# A minibinder along the edge of an Hcy-binding domain

Let's begin with a phenylalanine. It sat on a helix of our target, an Hcy-binding domain-containing protein from Alphaproteobacteria, and two helices of a 66-residue minibinder met around its ring.

The target sequence: MTRLEQLTTSARPYLTDGGLETTMVFHESLELPEFAAFTLLDSEEGRDALTRYYETYLKLAREARTGFVLDLPTWRANSEWGRVMGLGEKDIRRINRDAVAFCTRIRDEWETAELPIVINGVVGPSGDGYVVGDALSPEKSESRHRVQAEAYAEGGVDIVTAVTMTHSGEAIGIARAAIKARLPFSIGFTVETDGKLPSGETIGEAIRATEDATDGAAVSFMINCAHPTHFMDELAGEWTGRIGAIRANASRKSHEELDAAEELDDGDPEEFGQLYSAFAPKLPNLRVIGGCCGTDHRHVGCASAHFHGTVAA

The starting binder: QELTKKEKKLLKYLKKMFKKSKENPSPGFSKKFAQNQADYFLFYAKRNGGNKELLKRIKKIYKEYM

Predicted starting complex, target first:
């Protein structure tokens, strides 16, 4: 049984990490040029910070007696962000292969029969995950992400995941790049406070569009970088069986609401965890839980405690 | 309350990010992106015992550069 097959058939969902970039900036006081976590691989300090970050979550997975999906720090390691940072195609290929090697060494140190570790090649949006902006055609998106997908195949990732997709067109392009690289893939969509993608698509519409364009080749879909309360009521219909991962944001409030608030009344790790237990009756094939923006190990720990408490050990 | 060296470094980084989003906005550094990052840092500061001066300075940066 491959590591990916073990994940997709596990009755006990695996854990993944939380908000990597915000954790590095806030907790480690590191600067991320272009908000690009892959730059941390260039220094001993950055590599040590990444190692500590991943080890914190690996300890959670071990304590929860489940597996772990190890996301590469490559959210912005594509050709467009490379161009902005003065990096060529050879650099982008090397950076992504080095990221695979770095995370594979962490797997080699930590993996056991009771802590299986899936290496996940992360692909972020061409934009920032909040604004559709210059929405890419599938063809343009495929071209932009090709080198990253090829590097993941060369490095030996278990799966590629597009994260924080704001529209189905870019998701389709990334899917095509993964298919051409002969890699399994998953697609993560973000939603606004109304439960729809920034494009205006519903989650179900975006899944259908991607499935139709790729002959159903995706391993699963994910909802990420949105608070559970923004999409919980949308989790109805046959398409929910296609959701294999949730990586929610910590805060439910809009910017305006947060700016007006004098006291923190949102993002409590325990409340976050309680919301995760509500996914069990709605998402029958949920296999991965973690956090996204604004979360840390406390949120993921509470999500684990509550969600794993709803399923048989 | 005085800001720690770590908190001063965080504020400097946040100022750089907001300045970039205002002066050279793009799909990768939209106003909404900057707003959400400010919200995350404000949230982190409140949740992790950030002092009132840090919270005040984060809010001031947001208003000054948005």
């Amino acid at each position: 049984m491959t590591r990916l097959e073990q994940l997709t058939t596990s009755a006990r969902p695996y854990l993944t990490d939380g908000g990597l970039e915000t954790t590095m900036v806030f907790h480690e006081s590191l600067e991320l040029p272009e908000f690009a976590a892959f730059t941390l691989l260039d220094s001993e300090e950055g590599r040590d910070a990444l190692t500590r970050y991943y080890e914190t979550y690996l300890k959670l997975a071990r304590e929860a007696r489940t597996g772990f999906v190890l996301d590469l720090p490559t959210w912005r390691a594509n050709s467009e962000w490379g161009r902005v940072m003065g990096l060529g195609e050879k650099d982008i290929r090397r950076i992504n292969r080095d990221a695979v090697a770095f995370c594979t060494r962490i797997r080699d140190e930590w993996e056991t029969a009771e802590l299986p570790i899936v290496i996940n090649g992360v692909v972020g949006p061409s934009g920032d995950g909040y604004v559709v902006g210059d929405a890419l055609s599938p063809e343009k998106s495929e071209s932009r992400h090709r080198v990253q997908a090829e590097a993941y195949a060369e490095g030996g990732v278990d799966i590629v995941t597009a994260v924080t997709m704001t529209h189905s067109g870019e998701a389709i392009g990334i899917a095509r790049a993964a298919i051409k690289a002969r890699l399994p893939f998953s697609i993560g969509f973000t939603v606004e406070t109304d439960g729809k993608l920034p494009s205006g698509e519903t989650i179900g519409e975006a899944i259908r569009a991607t499935e139709d364009a790729t002959d159903g080749a995706a391993v699963s879909f994910m909802i990420n970088c949105a608070h559970p309360t923004h999409f919980m009521d949308e989790l109805a219909g046959e398409w929910t069986g296609r959701i294999g991962a949730i990586r929610a944001n910590a805060s439910r409030k809009s910017h305006e609401e947060l700016d007006a608030a004098e006291e923190l009344d949102d993002g409590d790790p325990e409340e976050f965890g309680q919301l995760y237990s509500a996914f069990a009756p709605k998402l029958p094939n949920l296999r991965v839980i973690g956090g996204c923006c604004g979360t840390d190990h406390r949120h993921v720990g509470c999500a684990s405690a509550h969600f794993h408490g709803t399923v048989a050990a | 309350q005085e800001l720690t060296k770590k908190e001063k470094k965080l504020l400097k980084y946040l100022k750089k990010m907001f300045k970039k989003s205002k002066e050279n906005p793009s799909p990768g550094f939209s106003k909404k992106f900057a707003q959400n990052q400010a919200d995350y840092f404000l949230f982190y500061a409140k949740r992790n015992g950030g002092n009132k001066e840090l919270l005040k300075r984060i809010k001031k940066i947001y208003k000054e550069y948005m």

Every structure and outcome here was a model prediction, and experiments might tell a different story.

That phenylalanine was the target's Phe26. The binder's first helix passed beside it, a loop reached the target's Asp128, the second helix ran across the site, and a third helix touched the target's His255. Each trial made substitutions in the best binder so far, which I'll call the working design.

## The rim near Asp268 and Arg298

In the first trial, assuming the binder acquired Arg47Tyr, the complex was predicted to be less stable. Arg47, late in the second helix, had formed a salt bridge with the target's Asp268, hydrogen-bonded to the Asp266 backbone and rested against Pro269. The variant had no reliable pose, so I can only suggest that a rigid ring suited this spot less than a flexible chain.

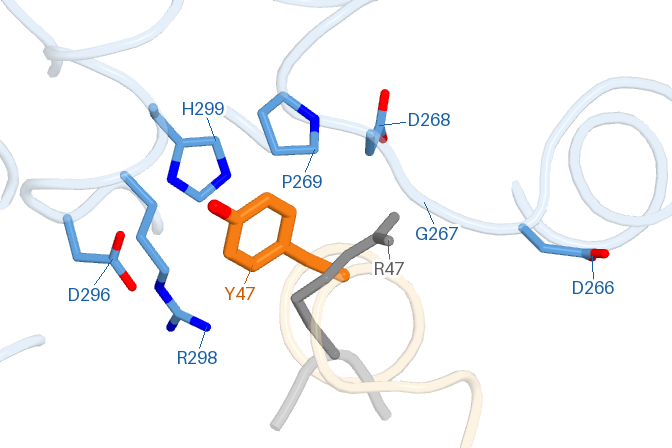
Arg47Tyr near the target's Asp266, Asp268 and Pro269, with the old side chain gray, the new one orange and target residues blue. Only one of the repeated predictions is pictured each time, with dashes for its possible hydrogen bonds; some don't hold up in repeat predictions, and the text doesn't count them.

So here was the deal with Lys6Ser/Asn48Ile: it was predicted to bind worse. Lys6, in the first helix, had leaned on the target's Ser29, while Asn48 had hydrogen-bonded to its Arg298. Isoleucine cannot make that side-chain bond, but with paired substitutions and no trustworthy placement, the cause stayed open.

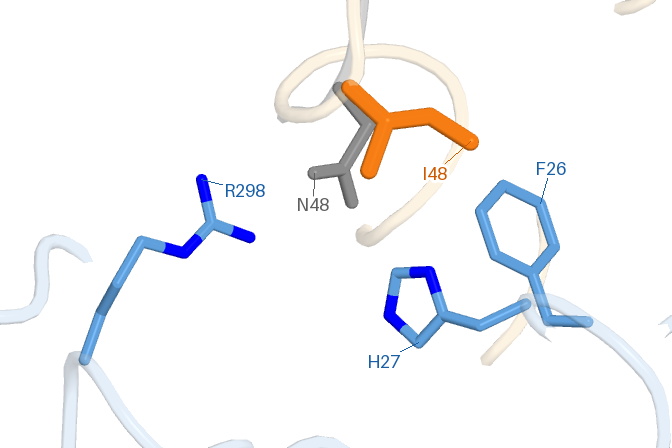
Asn48Ile, overlaid on the earlier pose, near the target's Phe26, His27 and Arg298.

## Around Tyr130 and His255

Asn36Thr/Gln37Ala likely disfavored complex formation, according to the prediction. These second-helix neighbors had lain against the target's Tyr130 and Phe35, respectively. The variant's position was uncertain; perhaps the replacements covered those rings less well.

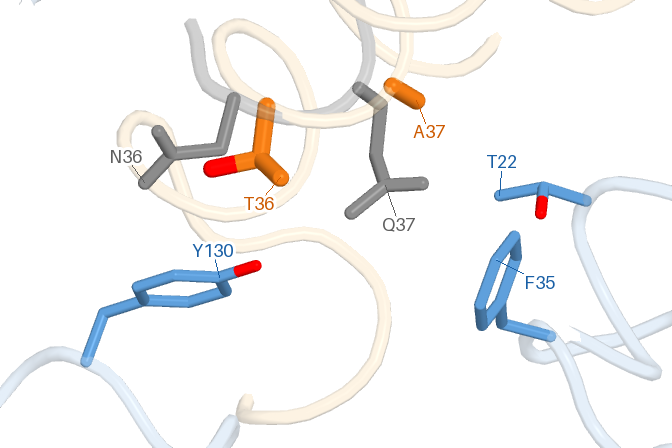
Asn36Thr/Gln37Ala, overlaid on the earlier pose, with the target's Thr22, Phe35 and Tyr130.

After Ser30Phe/Tyr62Thr, the computed affinity was lower. The binder's Ser30, in the loop, had hydrogen-bonded to the target's Asp128 and touched Val131. Tyr62, in the third helix, had both packed against and bonded to the target's His255. No dependable pose emerged. Phenylalanine lacks serine's hydroxyl and threonine lacks tyrosine's reach, so either could have mattered.

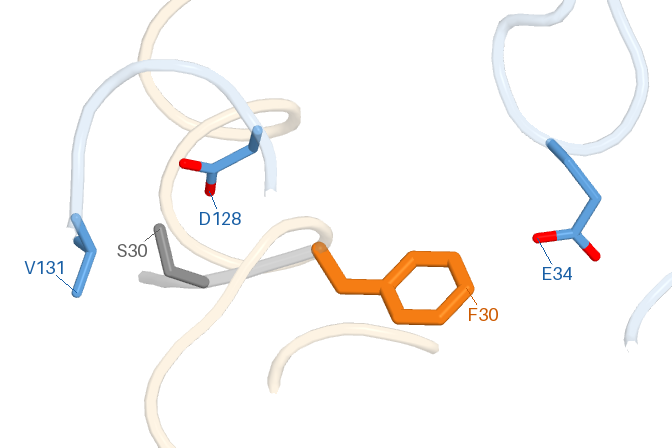
Ser30Phe, overlaid on the earlier pose, beside the target's Glu34, Asp128 and Val131.

Gln35Lys appeared to impair binding in the model. The binder's Gln35 had rested on the target's His255 from the second helix. A positive charge may have been less welcome there than a neutral amide, although the structure was too uncertain to confirm that.

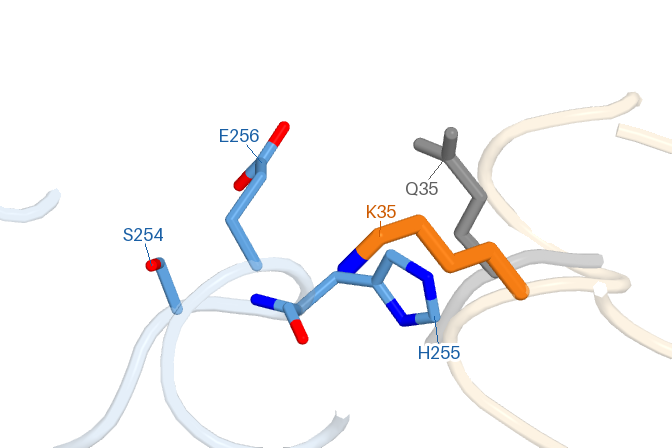
Gln35Lys, overlaid on the earlier pose, near the target's Ser254, His255 and Glu256.

## The Phe26 patch and other points across the site

With Phe41Val/Leu42Glu in place, the complex was expected to be less stable. The binder's Phe41 had covered the target's Val25 and Phe26, whereas Leu42 had made no lasting contact. Valine offers much less nonpolar surface, and glutamate could have unsettled the binder itself. Without a convincing pose, both remained guesses.

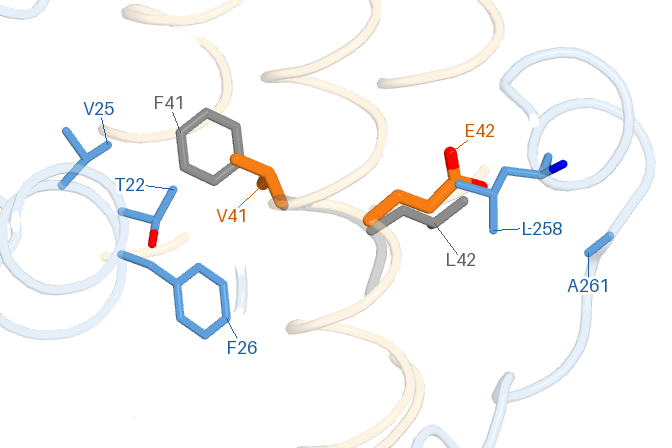
Phe41Val/Leu42Glu with the target's Val25, Phe26, Leu258 and Ala261.

The story with Gly28Tyr/Gln37Thr was weaker predicted binding. The backbone of the binder's Gly28 had hydrogen-bonded to the target's Arg76, and Gln37 had touched Phe35. Glycine permits turns that other residues resist, so tyrosine may have strained the loop. But the variant could not be placed reliably, and neither substitution was tested alone.

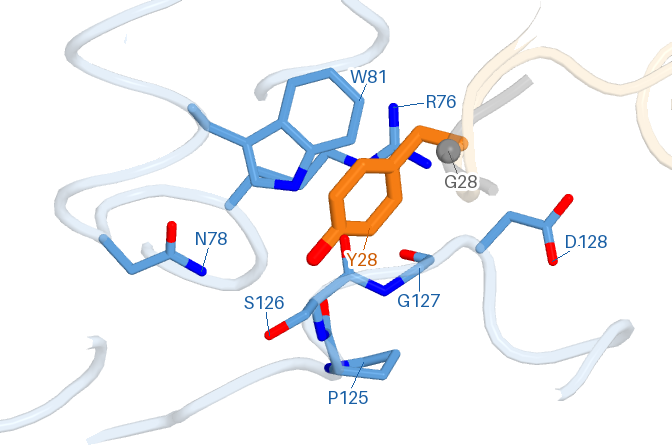
Gly28Tyr, overlaid on the earlier pose, near the target's Arg76, Trp81 and Asp128.

Leu10Met/Asp39Phe likely worked against complex formation, the model suggested. The binder's Leu10 had sat on the target's Val25 and Phe26. Asp39 had hydrogen-bonded to the target's His255 and nestled against it and Leu258. Swapping that carboxylate for a ring was the more drastic chemistry, though the unresolved pose could not settle which substitution counted.

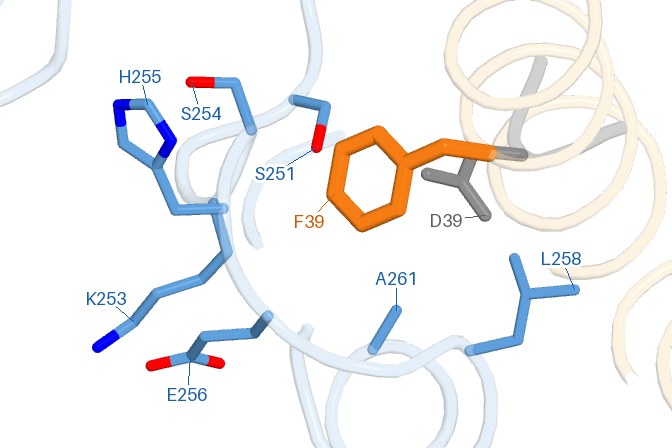
Asp39Phe among the target's Ser251, His255, Leu258 and Ala261.

After Tyr40Trp/Phe41Lys, the predicted affinity fell. The binder's Tyr40 had hydrogen-bonded to the target's Tyr130 and Asn249 while lying against Cys293 and Gly294. Tryptophan may have been too large, or lysine too polar for Phe41's place on Val25 and Phe26. Again, there was no credible pose to consult.

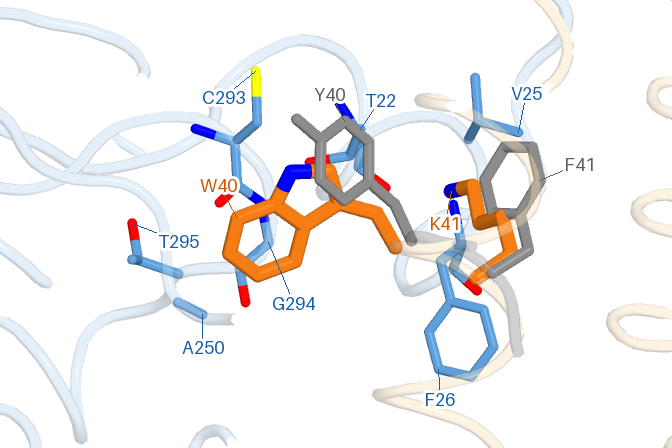
Tyr40Trp/Phe41Lys, overlaid on the earlier pose, near the target's Val25, Phe26, Cys293 and Gly294.

Lys6Leu appeared to leave modelled binding about the same. Leucine only grazed the target's Ser29, where lysine had packed. Elsewhere, the binder's Tyr13 and Lys16 lost contact with the target's Glu31, and Phe41 with Val25. Position 6 thus seemed tolerant, which hints that Asn48Ile mattered more in the earlier pair. None of the substitutions so far was kept.

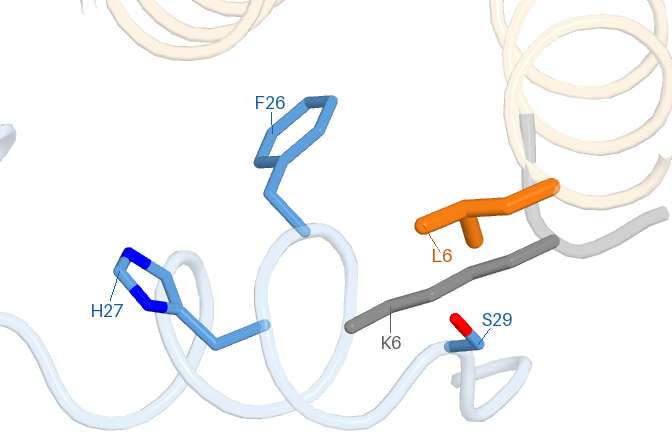
Lys6Leu beside the target's Phe26, His27 and Ser29.

## Along the binder's second helix

Assuming the binder took on Arg47Met, the complex was predicted to be more stable. Methionine kept the packing on the target's Pro269 but gave up the Asp268 salt bridge and the Asp266 hydrogen bond. The binder's Tyr62 also let go of His255. Those losses don't explain the gain. Perhaps, given tyrosine's result, this spot preferred a flexible nonpolar chain; exposed salt bridges often contribute little, because water competes for both charges. This became the working design.

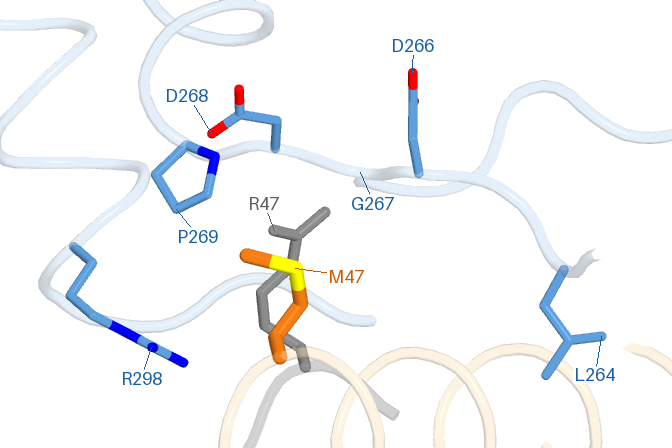
Arg47Met near the target's Leu264, Asp266, Asp268 and Pro269.

Here was the deal with Tyr40Ile/Tyr44Met: it was computed to bind better. In the working design, Tyr40 had bonded to the target's Asn249 and touched Cys293 and Gly294; isoleucine instead packed against Thr22 and Cys293. Tyr44 had touched the target's Phe26, His27 and Asp296, hydrogen-bonding to the last; methionine settled against Thr22, Phe26 and Gly294.

Nearby, the binder's Asn48 gained contact with Phe26 and a bond to Arg298, and Tyr62 returned to His255, while Phe43 lost His299. Smaller nonpolar side chains may have seated the helix more snugly. The credit belonged to the pair, and both were carried forward.

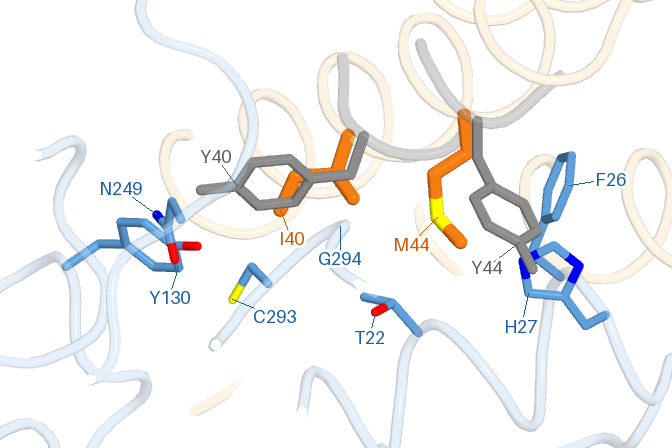
Tyr40Ile/Tyr44Met with the target's Thr22, Phe26, Asn249, Cys293 and Gly294.

Phe43Tyr/Leu54Phe likely favored complex formation, by the model's estimate. Tyrosine preserved Phe43's packing on the target's Ala250, Ser251, Leu264 and Gly267, and added hydrogen bonds to His299 and the Gly267 backbone. It also packed on His299, which the binder's Met47 no longer touched. In the third helix, Leu54 had made no steady contact, but phenylalanine reached the target's Phe26. The binder's Leu10 picked up Val25 too. Either the hydroxyl or the new ring could have helped, and both joined the working design.

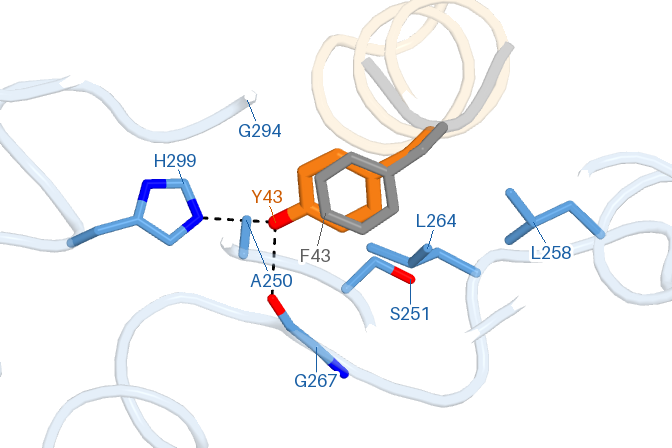
Phe43Tyr among the target's Ala250, Ser251, Leu264, Gly267 and His299.

After Ala38Arg, the predicted affinity was higher. Alanine had simply touched the target's His255. Arginine hydrogen-bonded to that residue's backbone and formed a salt bridge with Asp259, so its length and charge plausibly suited this acidic stretch. The binder's Lys52 also paired with the target's Glu262 and Pro27 met Gly133, while Lys46 left Leu264 and Tyr62 left His255. The substitution was kept.

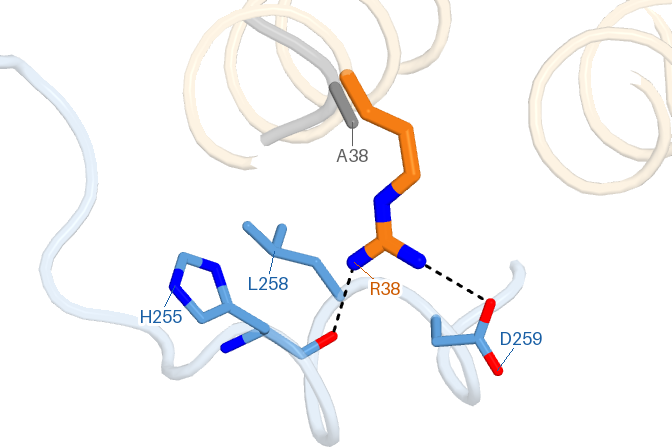
Ala38Arg beside the target's His255, Leu258 and Asp259.

## The whole interface

The best design carried Ala38Arg/Tyr40Ile/Phe43Tyr/Tyr44Met/Arg47Met/Leu54Phe. It was predicted to bind far better than the starting binder, with a confidently modelled interface.

Its sequence: QELTKKEKKLLKYLKKMFKKSKENPSPGFSKKFAQNQRDIFLYMAKMNGGNKEFLKRIKKIYKEYM

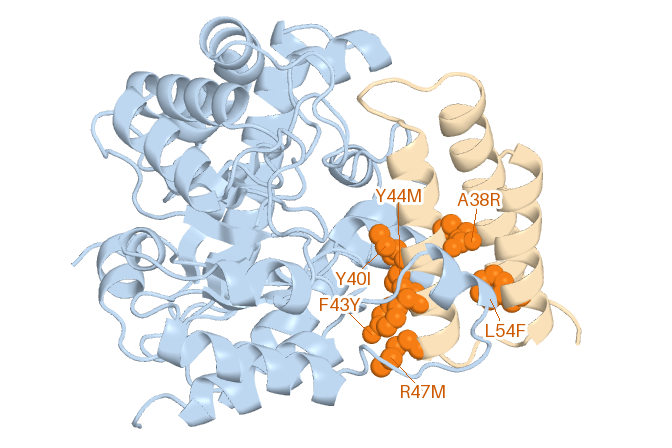
The final complex, with the target pale blue, the binder pale orange and side chains that differ from the start as orange spheres.

So what did this target want? The predictions favored nonpolar cover over its Thr22, Val25 and Phe26, supplied by the binder's Leu10, Ile40, Phe41, Met44 and Phe54. They favored a flexible nonpolar chain at binder position 47, a hydroxyl-bearing ring at 43 facing the target's Gly267 and His299, and a long positive side chain at 38 facing Asp259.

They also favored keeping the binder's small Gly28 and Ser30 in the loop, and its polar Gln35, Asn36, Gln37, Asp39 and Asn48. Tyrosine at 47 and lysine at 35 were the clearest things to avoid. Bulky rings at 28, 30 or 39, tryptophan at 40, and a small or charged residue at 41 also looked unfavorable, though that evidence came only from paired substitutions.